The starting design was a nanobody that sat against a helical face of its target, a nucleotide pyrophosphohydrolase from Roseburia. Every structure and outcome described here was predicted by computation, and none was measured.

Target sequence: MQGKWVNLYNILKNIEEDFLDYQNRKNLLPIREQLNNIQEFAVWFLQKNPLGMDKEAFIQTKKEIIAILQDIVSAIEENDYVLMHDAITYGVMEYLKACNPELVEAE

Starting nanobody: EVQVVESGGGLVQPGGSLRLSCAASGFTSSFGGRPVAWYRQAPGNQHERVAIIYVLDITEYRDSVKGRFTISRDNAKNTGYLQMNSLKSEDTAVYYCATQRRFSRGDYDDFDYWGQGTQVTVSS

In silico complex, binder last:
Amino acid sequence: MQGKWVNLYNILKNIEEDFLDYQNRKNLLPIREQLNNIQEFAVWFLQKNPLGMDKEAFIQTKKEIIAILQDIVSAIEENDYVLMHDAITYGVMEYLKACNPELVEAE
Amino acid sequence: EVQVVESGGGLVQPGGSLRLSCAASGFTSSFGGRPVAWYRQAPGNQHERVAIIYVLDITEYRDSVKGRFTISRDNAKNTGYLQMNSLKSEDTAVYYCATQRRFSRGDYDDFDYWGQGTQVTVSS
């Protein structure tokens, strides 16, 4: 369970490092291959409320998570690697760190 | 012009099933990121959301229909679906399909396009 999200984080981190490579920055296939895992994390987060947010905070967080996923889909459709980078680095990966404190300590 | 058309309503006995369809046309971009929702309204009641499917097929259901209804979609056909099983008399209503013109960062419950509705009647 928690190891699954740590693994997803590490995969995304490696993709992020490859994204900095000039030749790789426009290649969105590695992220497309992770969409099912990102979707599973989002669903788990929304079902479990793992950070224990109150109702109002959780509603706002749901809107943010849905917006992050919409940015990812838009980035794929438009081949917008800057938008993808932002959605992964400052969206998905931040929520993965929030749910898995060990990721923060290892950095 | 963007149009949304519901179909598949009808008269069924309690315990029966219906599958509603929501055909969308006139969009210039992909259907797949847009939320698609089903609402219903019984006489004398306000609209209530029955189910919604968000980006990447994330779904939510009204508590009274969980386990009985399934929302889905076919993005290649710009069509949404509501499979309704184990129907009860309280499910009797006009069912409306709703969607947004494009991806919205604001209120995901603020829908731009609504169909005319399809009647579902559950009666013994």

Residues are numbered sequentially along each chain, not by an antibody scheme. The nanobody's CDR2 loop laid Tyr54, Val55, Leu56 and Ile58 over a largely nonpolar patch that included the target's Val43, Ile66, Leu69 and Val73. Its Glu60 formed a salt bridge with target Lys62, which also lay near the like charge of framework Arg49. From CDR1, Ser30 hydrogen-bonded to target Glu77, and the backbone of Gly33 to target Gln70. From CDR3, Phe103 rested on target Ser74 and Tyr108 on target Lys63.

## Round 1: positions 30 and 105

With asparagine in place of both Ser30 and Arg105, the nanobody scored about level with the starting design. The hydrogen bond from Ser30 to target Glu77 disappeared, as did the glancing contact of Arg105 with target Ala67, and neither asparagine found a lasting partner. Those contacts seemed to contribute little at this stage, and the starting design was kept.

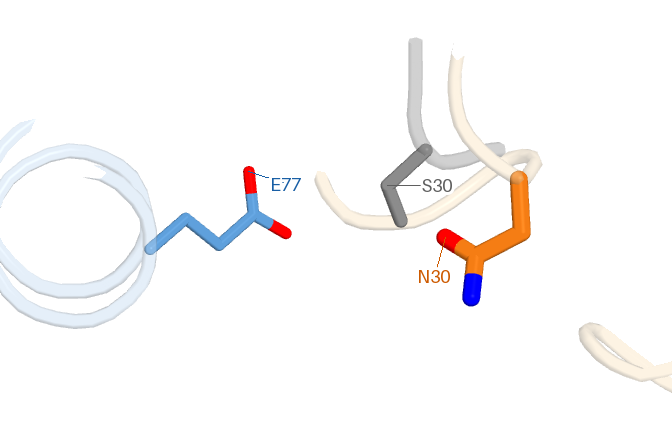
Asparagine in place of Ser30 near target Glu77, with the old side chain gray, the new one orange and the target's residues blue. Here and below, any dashes link polar atoms that lie close in one sampled model; the description keeps to bonds found in a majority of the models.

## Round 2: positions 55 and 103

Threonine in place of Val55, together with leucine in place of Phe103, was computed to be strongly unfavorable. Val55 had nestled against target Leu69, Gln70 and Val73, and Phe103 against Ser74, but the variant could not be placed reliably. Threonine resembles valine in shape while trading a methyl for a hydroxyl, which may have been costly to bury. The effects of the two replacements could not be separated.

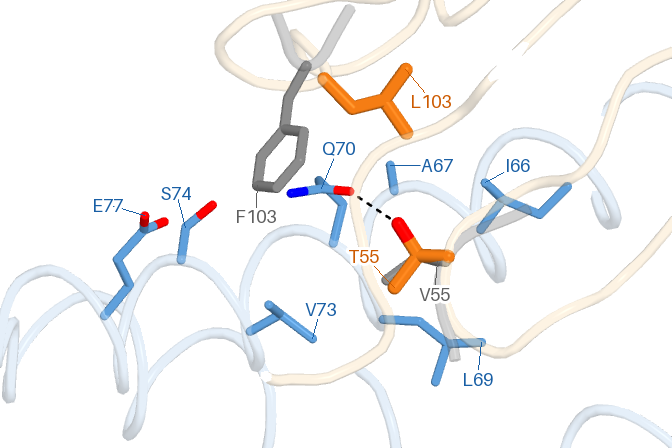
Threonine in place of Val55 and leucine in place of Phe103, with target residues including Leu69, Gln70, Val73 and Ser74.

## Round 3: positions 56 and 105

A variant with histidine in place of Leu56 and leucine in place of Arg105 scored far below the starting design. No dependable binding arrangement emerged. Leu56 had lain against target Gln39, Leu69 and Val73, whereas Arg105 had only grazed Ala67, so the polar histidine ring was the likelier source of trouble.

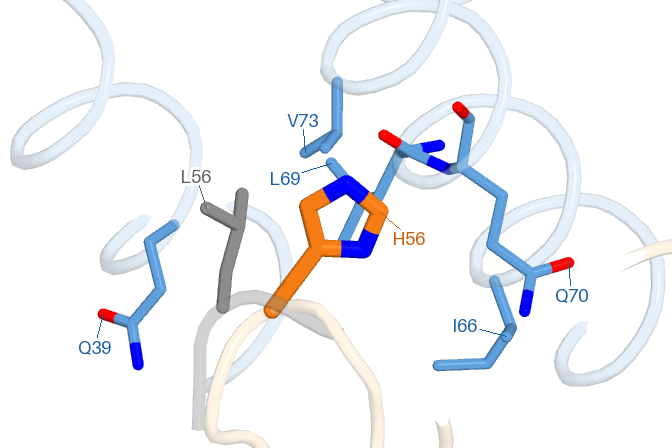
Histidine in place of Leu56, overlaid on the earlier pose near target Gln39, Leu69 and Val73.

## Round 4: position 56

Glutamate in place of Leu56, the sole replacement, also scored far below the starting design. The leucine's packing with target Gln39, Leu69 and Val73 gave way to an uncertain complex. A carboxylate is expensive to strip of water, and the hydrocarbon side chains of this patch probably offered it nothing in return.

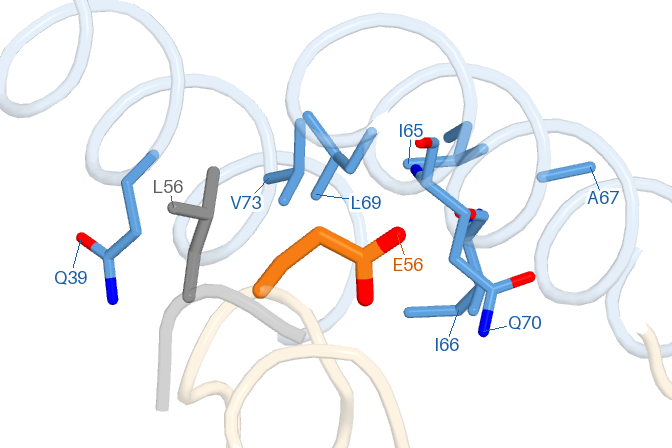
Glutamate in place of Leu56, superimposed on the earlier pose beside target Gln39, Leu69 and Val73.

## Round 5: positions 33 and 103

Lysine in place of Gly33, paired with leucine in place of Phe103, was computed to be strongly favorable. Lys33 kept the backbone hydrogen bond to target Gln70, and its side chain lay along Val73 and Ser74, hydrogen-bonded to Ser74 and formed a salt bridge with Glu77. Lysine suits such a site because its hydrocarbon stem can cover a surface while its charged tip reaches an acid.

Leu103 gave up the phenylalanine's contact with target Ser74 and only brushed Gln70, while the backbone of nanobody Gly106 gained a hydrogen bond to that glutamine. The contacts pointed toward the lysine, although it was never tested alone. Both replacements were carried forward in the best design so far.

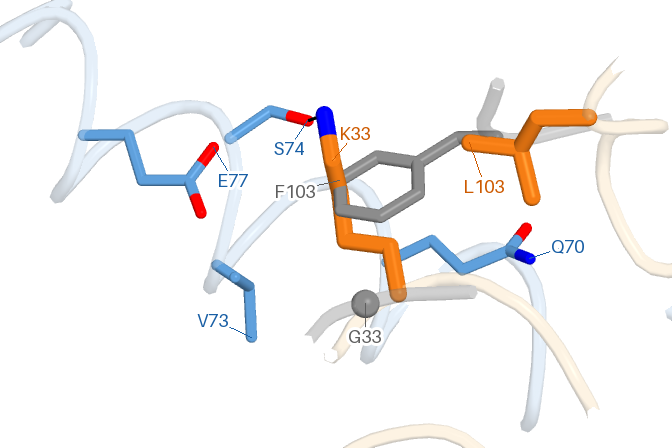
Lysine in place of Gly33 and leucine in place of Phe103, with target Gln70, Val73, Ser74 and Glu77.

## Round 6: position 31

With tyrosine in place of Phe31, the nanobody scored far below the best design so far. Neither ring made lasting contact with the target, so direct contacts did not explain the result. The hydrogen bond between nanobody Gly106 and target Gln70 was lost, hinting that the added hydroxyl disturbed the loops indirectly.

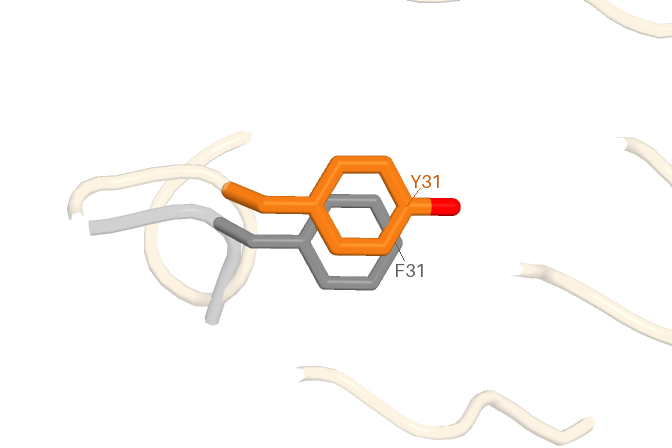
Tyrosine in place of Phe31, with no target residue near enough to be drawn.

## Round 7: position 30

Glycine in place of Ser30 scored above the best design so far and was adopted. The serine's hydrogen bond to target Glu77 vanished and no stable contact replaced it, leaving the gain unexplained by contacts. Glycine permits backbone angles that other residues resist, and it may have let CDR1 settle more comfortably.

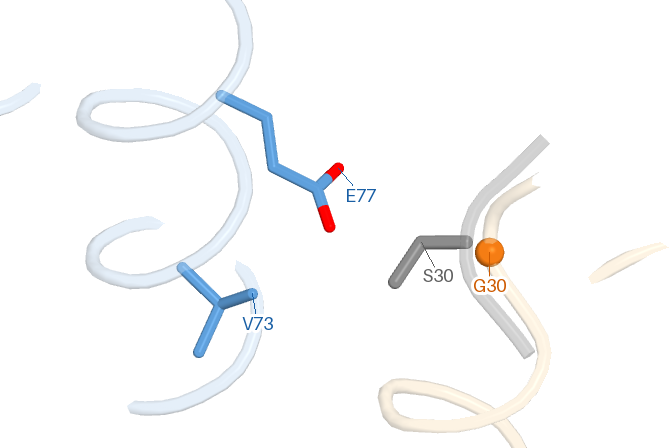
Glycine in place of Ser30, shown with target Val73 and Glu77.

## Round 8: positions 54 and 108

The combination of leucine in place of Tyr54 and phenylalanine in place of Tyr108 was computed to be favorable. Tyr54 had touched target Lys62 and Ile66. The smaller leucine kept only Ile66, which the nanobody's neighboring Val55 now reached as well. Phe108 lay against target Lys62 and Lys63 as the tyrosine had, so that packing did not require the hydroxyl. A closer fit around Ile66 was a plausible cause, though neither replacement could be credited alone. Both entered the best design so far.

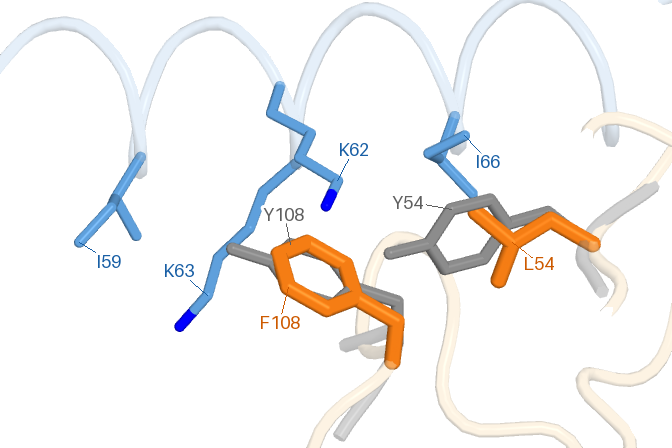
Leucine in place of Tyr54 and phenylalanine in place of Tyr108, with target Ile59, Lys62, Lys63 and Ile66.

## Round 9: position 108

Alanine in place of Phe108 scored far below the best design so far. The ring had rested on target Lys62 and Lys63, whereas alanine held no lasting contact. The nanobody shifted, losing the backbone hydrogen bond from its Lys33 to target Gln70 and the packing of its Val55 against target Ile66. A broad ring against the lysine stems apparently helped to orient the whole interface.

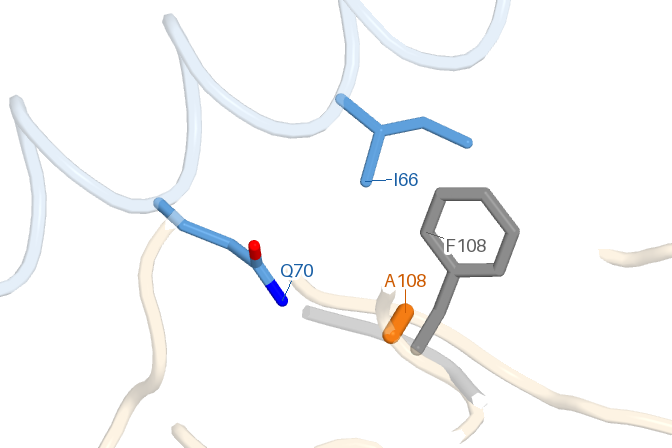
Alanine in place of Phe108, with the earlier nanobody overlaid on the new pose and target Ile66 and Gln70 drawn.

## Round 10: positions 58 and 108

Methionine in place of Ile58 and leucine in place of Phe108 were together computed to be highly unfavorable. Ile58 had met target Val43 and Phe108 had covered Lys62 and Lys63, but the variant's position was uncertain. Both new side chains were still nonpolar, which suggested that shape mattered at one or both sites.

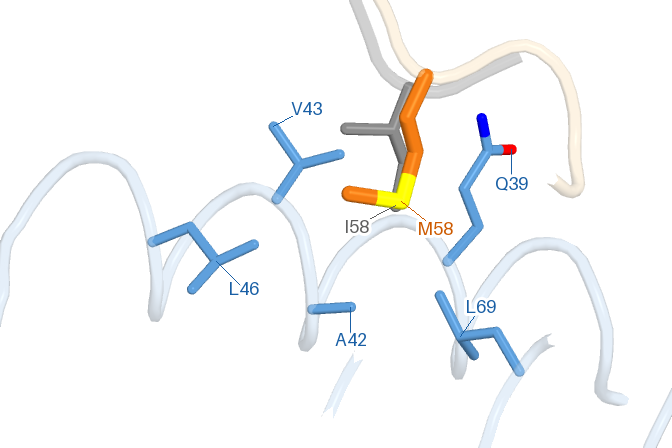
Methionine in place of Ile58, among target Gln39, Ala42, Val43, Leu46 and Leu69.

## Round 11: positions 30 and 105

Given lysine in place of Gly30 and phenylalanine in place of Arg105, the nanobody scored far below the best design so far. Gly30 had only skimmed target Glu77, but Arg105 by now lay against Ala67 and formed a salt bridge with Asp71. Phenylalanine could not supply that charge, and lysine may have constrained CDR1. With no reliable model of the complex, either explanation remained open.

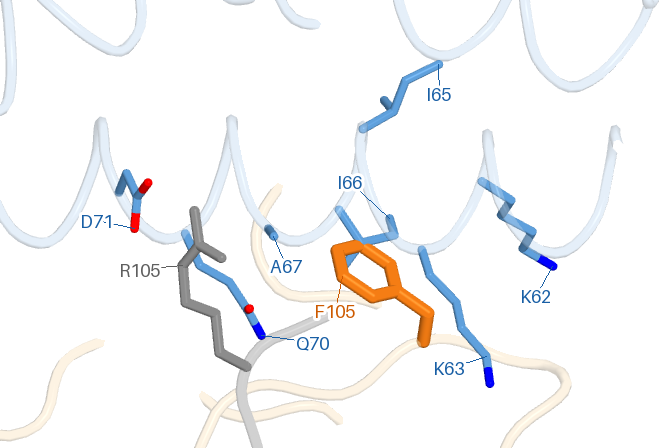
Phenylalanine in place of Arg105, overlaid on the earlier pose near target Ala67, Gln70 and Asp71.

## Round 12: position 55

Tryptophan in place of Val55 was computed to be very unfavorable. The valine had fitted among target Ile66, Leu69, Gln70 and Val73, and no convincing placement was found for the variant. Tryptophan is largely hydrophobic, but its double ring was probably too bulky for a position so close to the helix.

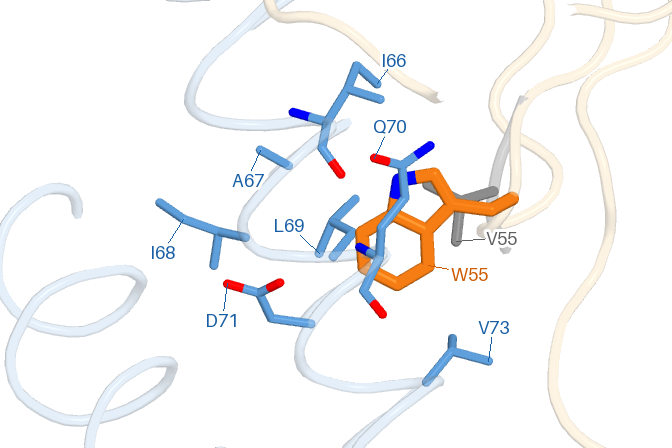
Tryptophan in place of Val55, set onto the earlier pose among target Ile66, Leu69, Gln70 and Val73.

## Round 13: positions 55 and 56

The pairing of tyrosine in place of Val55 with serine in place of Leu56 scored far below the best design so far. Both original residues had covered target Leu69 and Val73, and the backbone of Leu56 by now also hydrogen-bonded to Gln39. The variant had no well-defined arrangement on the target. Tyrosine may have crowded one site while the small, polar serine left the other underfilled.

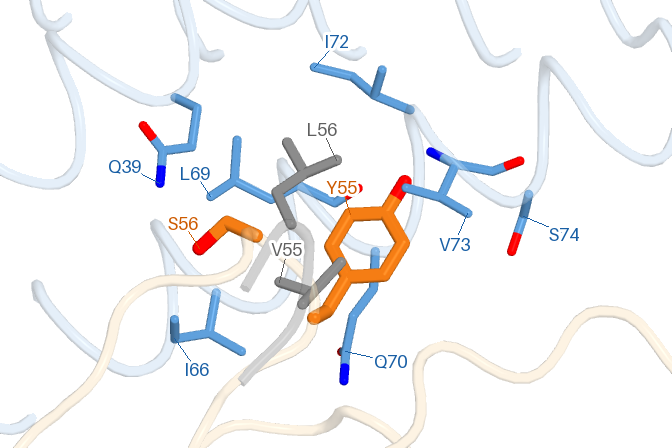
Tyrosine in place of Val55 and serine in place of Leu56, overlaid on the earlier pose near target Gln39, Ile66, Leu69 and Val73.

## Round 14: positions 55 and 105

Threonine in place of Val55, this time with glutamine in place of Arg105, was computed to be strongly unfavorable. The complex could not be modelled with confidence. Threonine would have brought a hydroxyl toward target Ile66, Leu69 and Val73, and neutral glutamine could not keep the salt bridge to Asp71. The parallel with round 2 cast suspicion on threonine, although neither round isolated it.

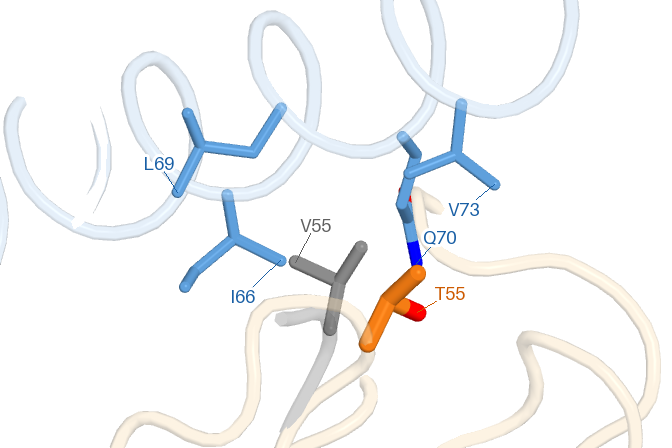
Threonine in place of Val55, superimposed on the earlier pose with target Ile66, Leu69, Gln70 and Val73.

## Round 15: position 58

On its own, serine in place of Ile58 scored far below the best design so far. The isoleucine had leaned on target Val43, and without it the nanobody had no reliable position. This modest-looking contact appeared to matter, and serine was presumably too short and too polar to preserve it.

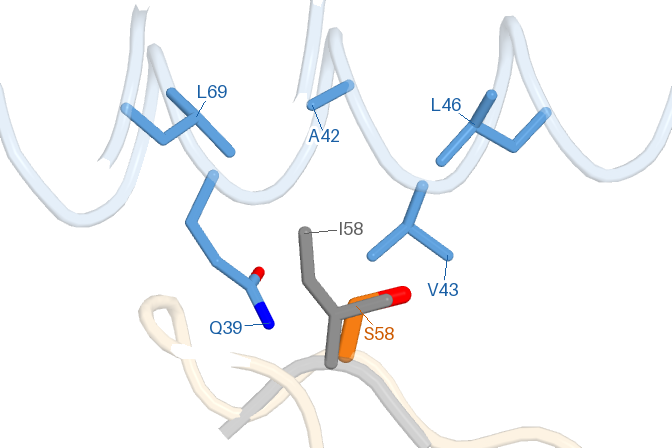
Serine in place of Ile58, set onto the earlier pose near target Ala42, Val43 and Leu46.

## Round 16: positions 56 and 105

Tyrosine in place of Leu56, combined with lysine in place of Arg105, was computed to be highly unfavorable. The new contacts could not be established. Tyrosine may have been too large for the leucine's space beside target Gln39, Leu69 and Val73. Lysine retained a positive charge, but might not have met target Asp71 as the longer, forked arginine had.

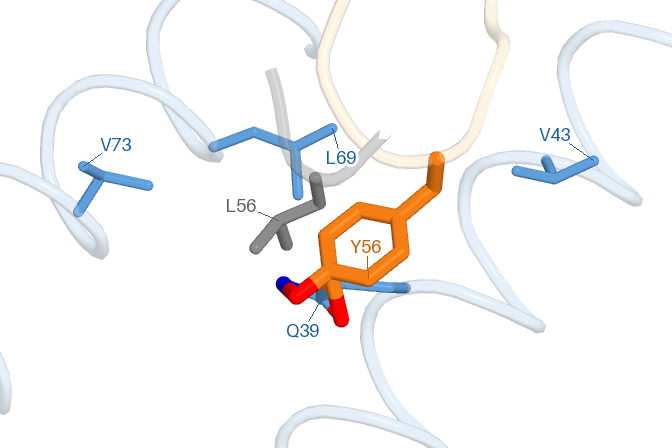
Tyrosine in place of Leu56, with target Gln39, Val43, Leu69 and Val73.

## Round 17: positions 60 and 103

A variant bearing phenylalanine in place of Glu60 and tyrosine in place of Leu103 scored far below the best design so far. It yielded no trustworthy complex. Losing the salt bridge from Glu60 to target Lys62 seemed the likelier cause, since Leu103 had hardly reached target Gln70 and the starting design had accommodated a ring at that position.

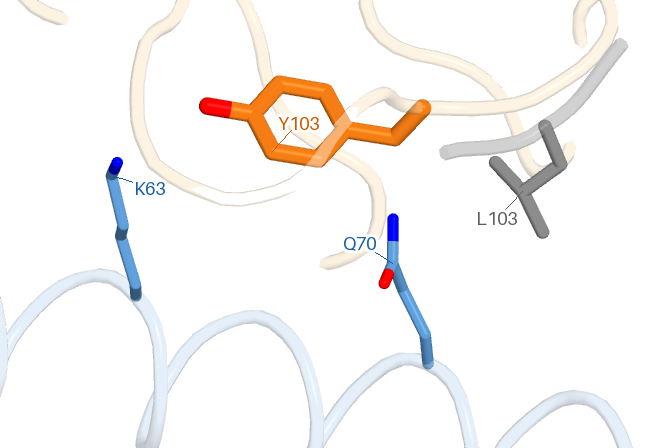
Tyrosine in place of Leu103, overlaid on the earlier pose with target Lys63 and Gln70.

## Round 18: positions 105 and 106

Leucine in place of Arg105, alongside glutamate in place of Gly106, was computed to be very unfavorable. Arg105 had engaged target Ala67 and Asp71, and the Gly106 backbone had hydrogen-bonded to Gln70, but the variant's placement was unresolved. Removing a positive charge and adding a negative one near Asp71 may have turned attraction into repulsion, and losing glycine may have strained the loop.

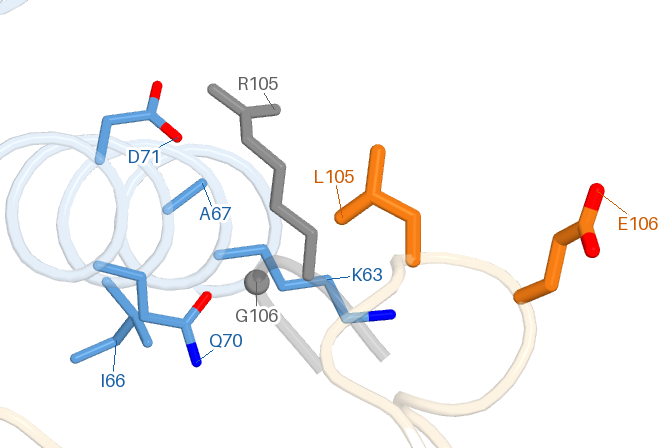
Leucine in place of Arg105 and glutamate in place of Gly106, set onto the earlier pose near target Ala67, Gln70 and Asp71.

## The resulting design

The best design overall came from round 8 and scored far above the start. It carried glycine in place of Ser30, lysine in place of Gly33, leucine in place of both Tyr54 and Phe103, and phenylalanine in place of Tyr108.

Final nanobody: EVQVVESGGGLVQPGGSLRLSCAASGFTSGFGKRPVAWYRQAPGNQHERVAIILVLDITEYRDSVKGRFTISRDNAKNTGYLQMNSLKSEDTAVYYCATQRRLSRGDFDDFDYWGQGTQVTVSS

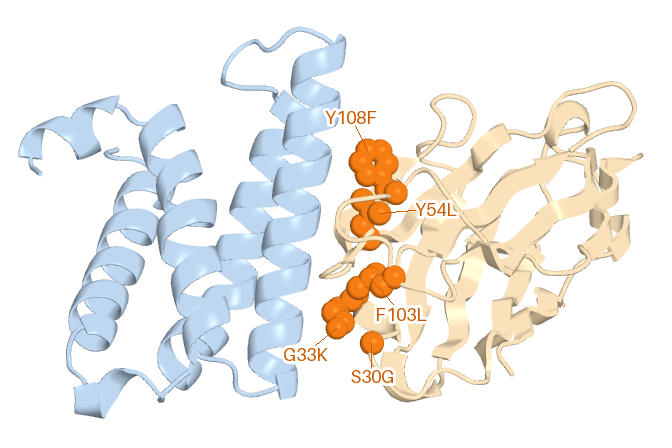
The whole final complex, with the target pale blue, the nanobody pale orange and the side chains that differ from the start as orange spheres.

At the center of the interface, the predictions favored aliphatic side chains: nanobody Leu54, Val55, Leu56 and Ile58 over target Val43, Ile66, Leu69 and Val73. Around them, the favored design matched charges, pairing its Lys33, Glu60 and Arg105 with target Glu77, Lys62 and Asp71 respectively, although no round isolated any of these pairs. The predictions also favored an aromatic ring at nanobody position 108 against target Lys62 and Lys63, glycine at position 30, and loops that let the backbones of residues 33 and 106 hydrogen-bond to target Gln70.

Single replacements argued most clearly against great bulk at nanobody position 55, a negative charge at 56, a small polar residue at 58, truncation of the ring at 108 and an added hydroxyl at 31. Paired replacements suggested further caution about polar groups or rings at 55 and 56, and about removing the charges at 60 and 105 where they formed salt bridges.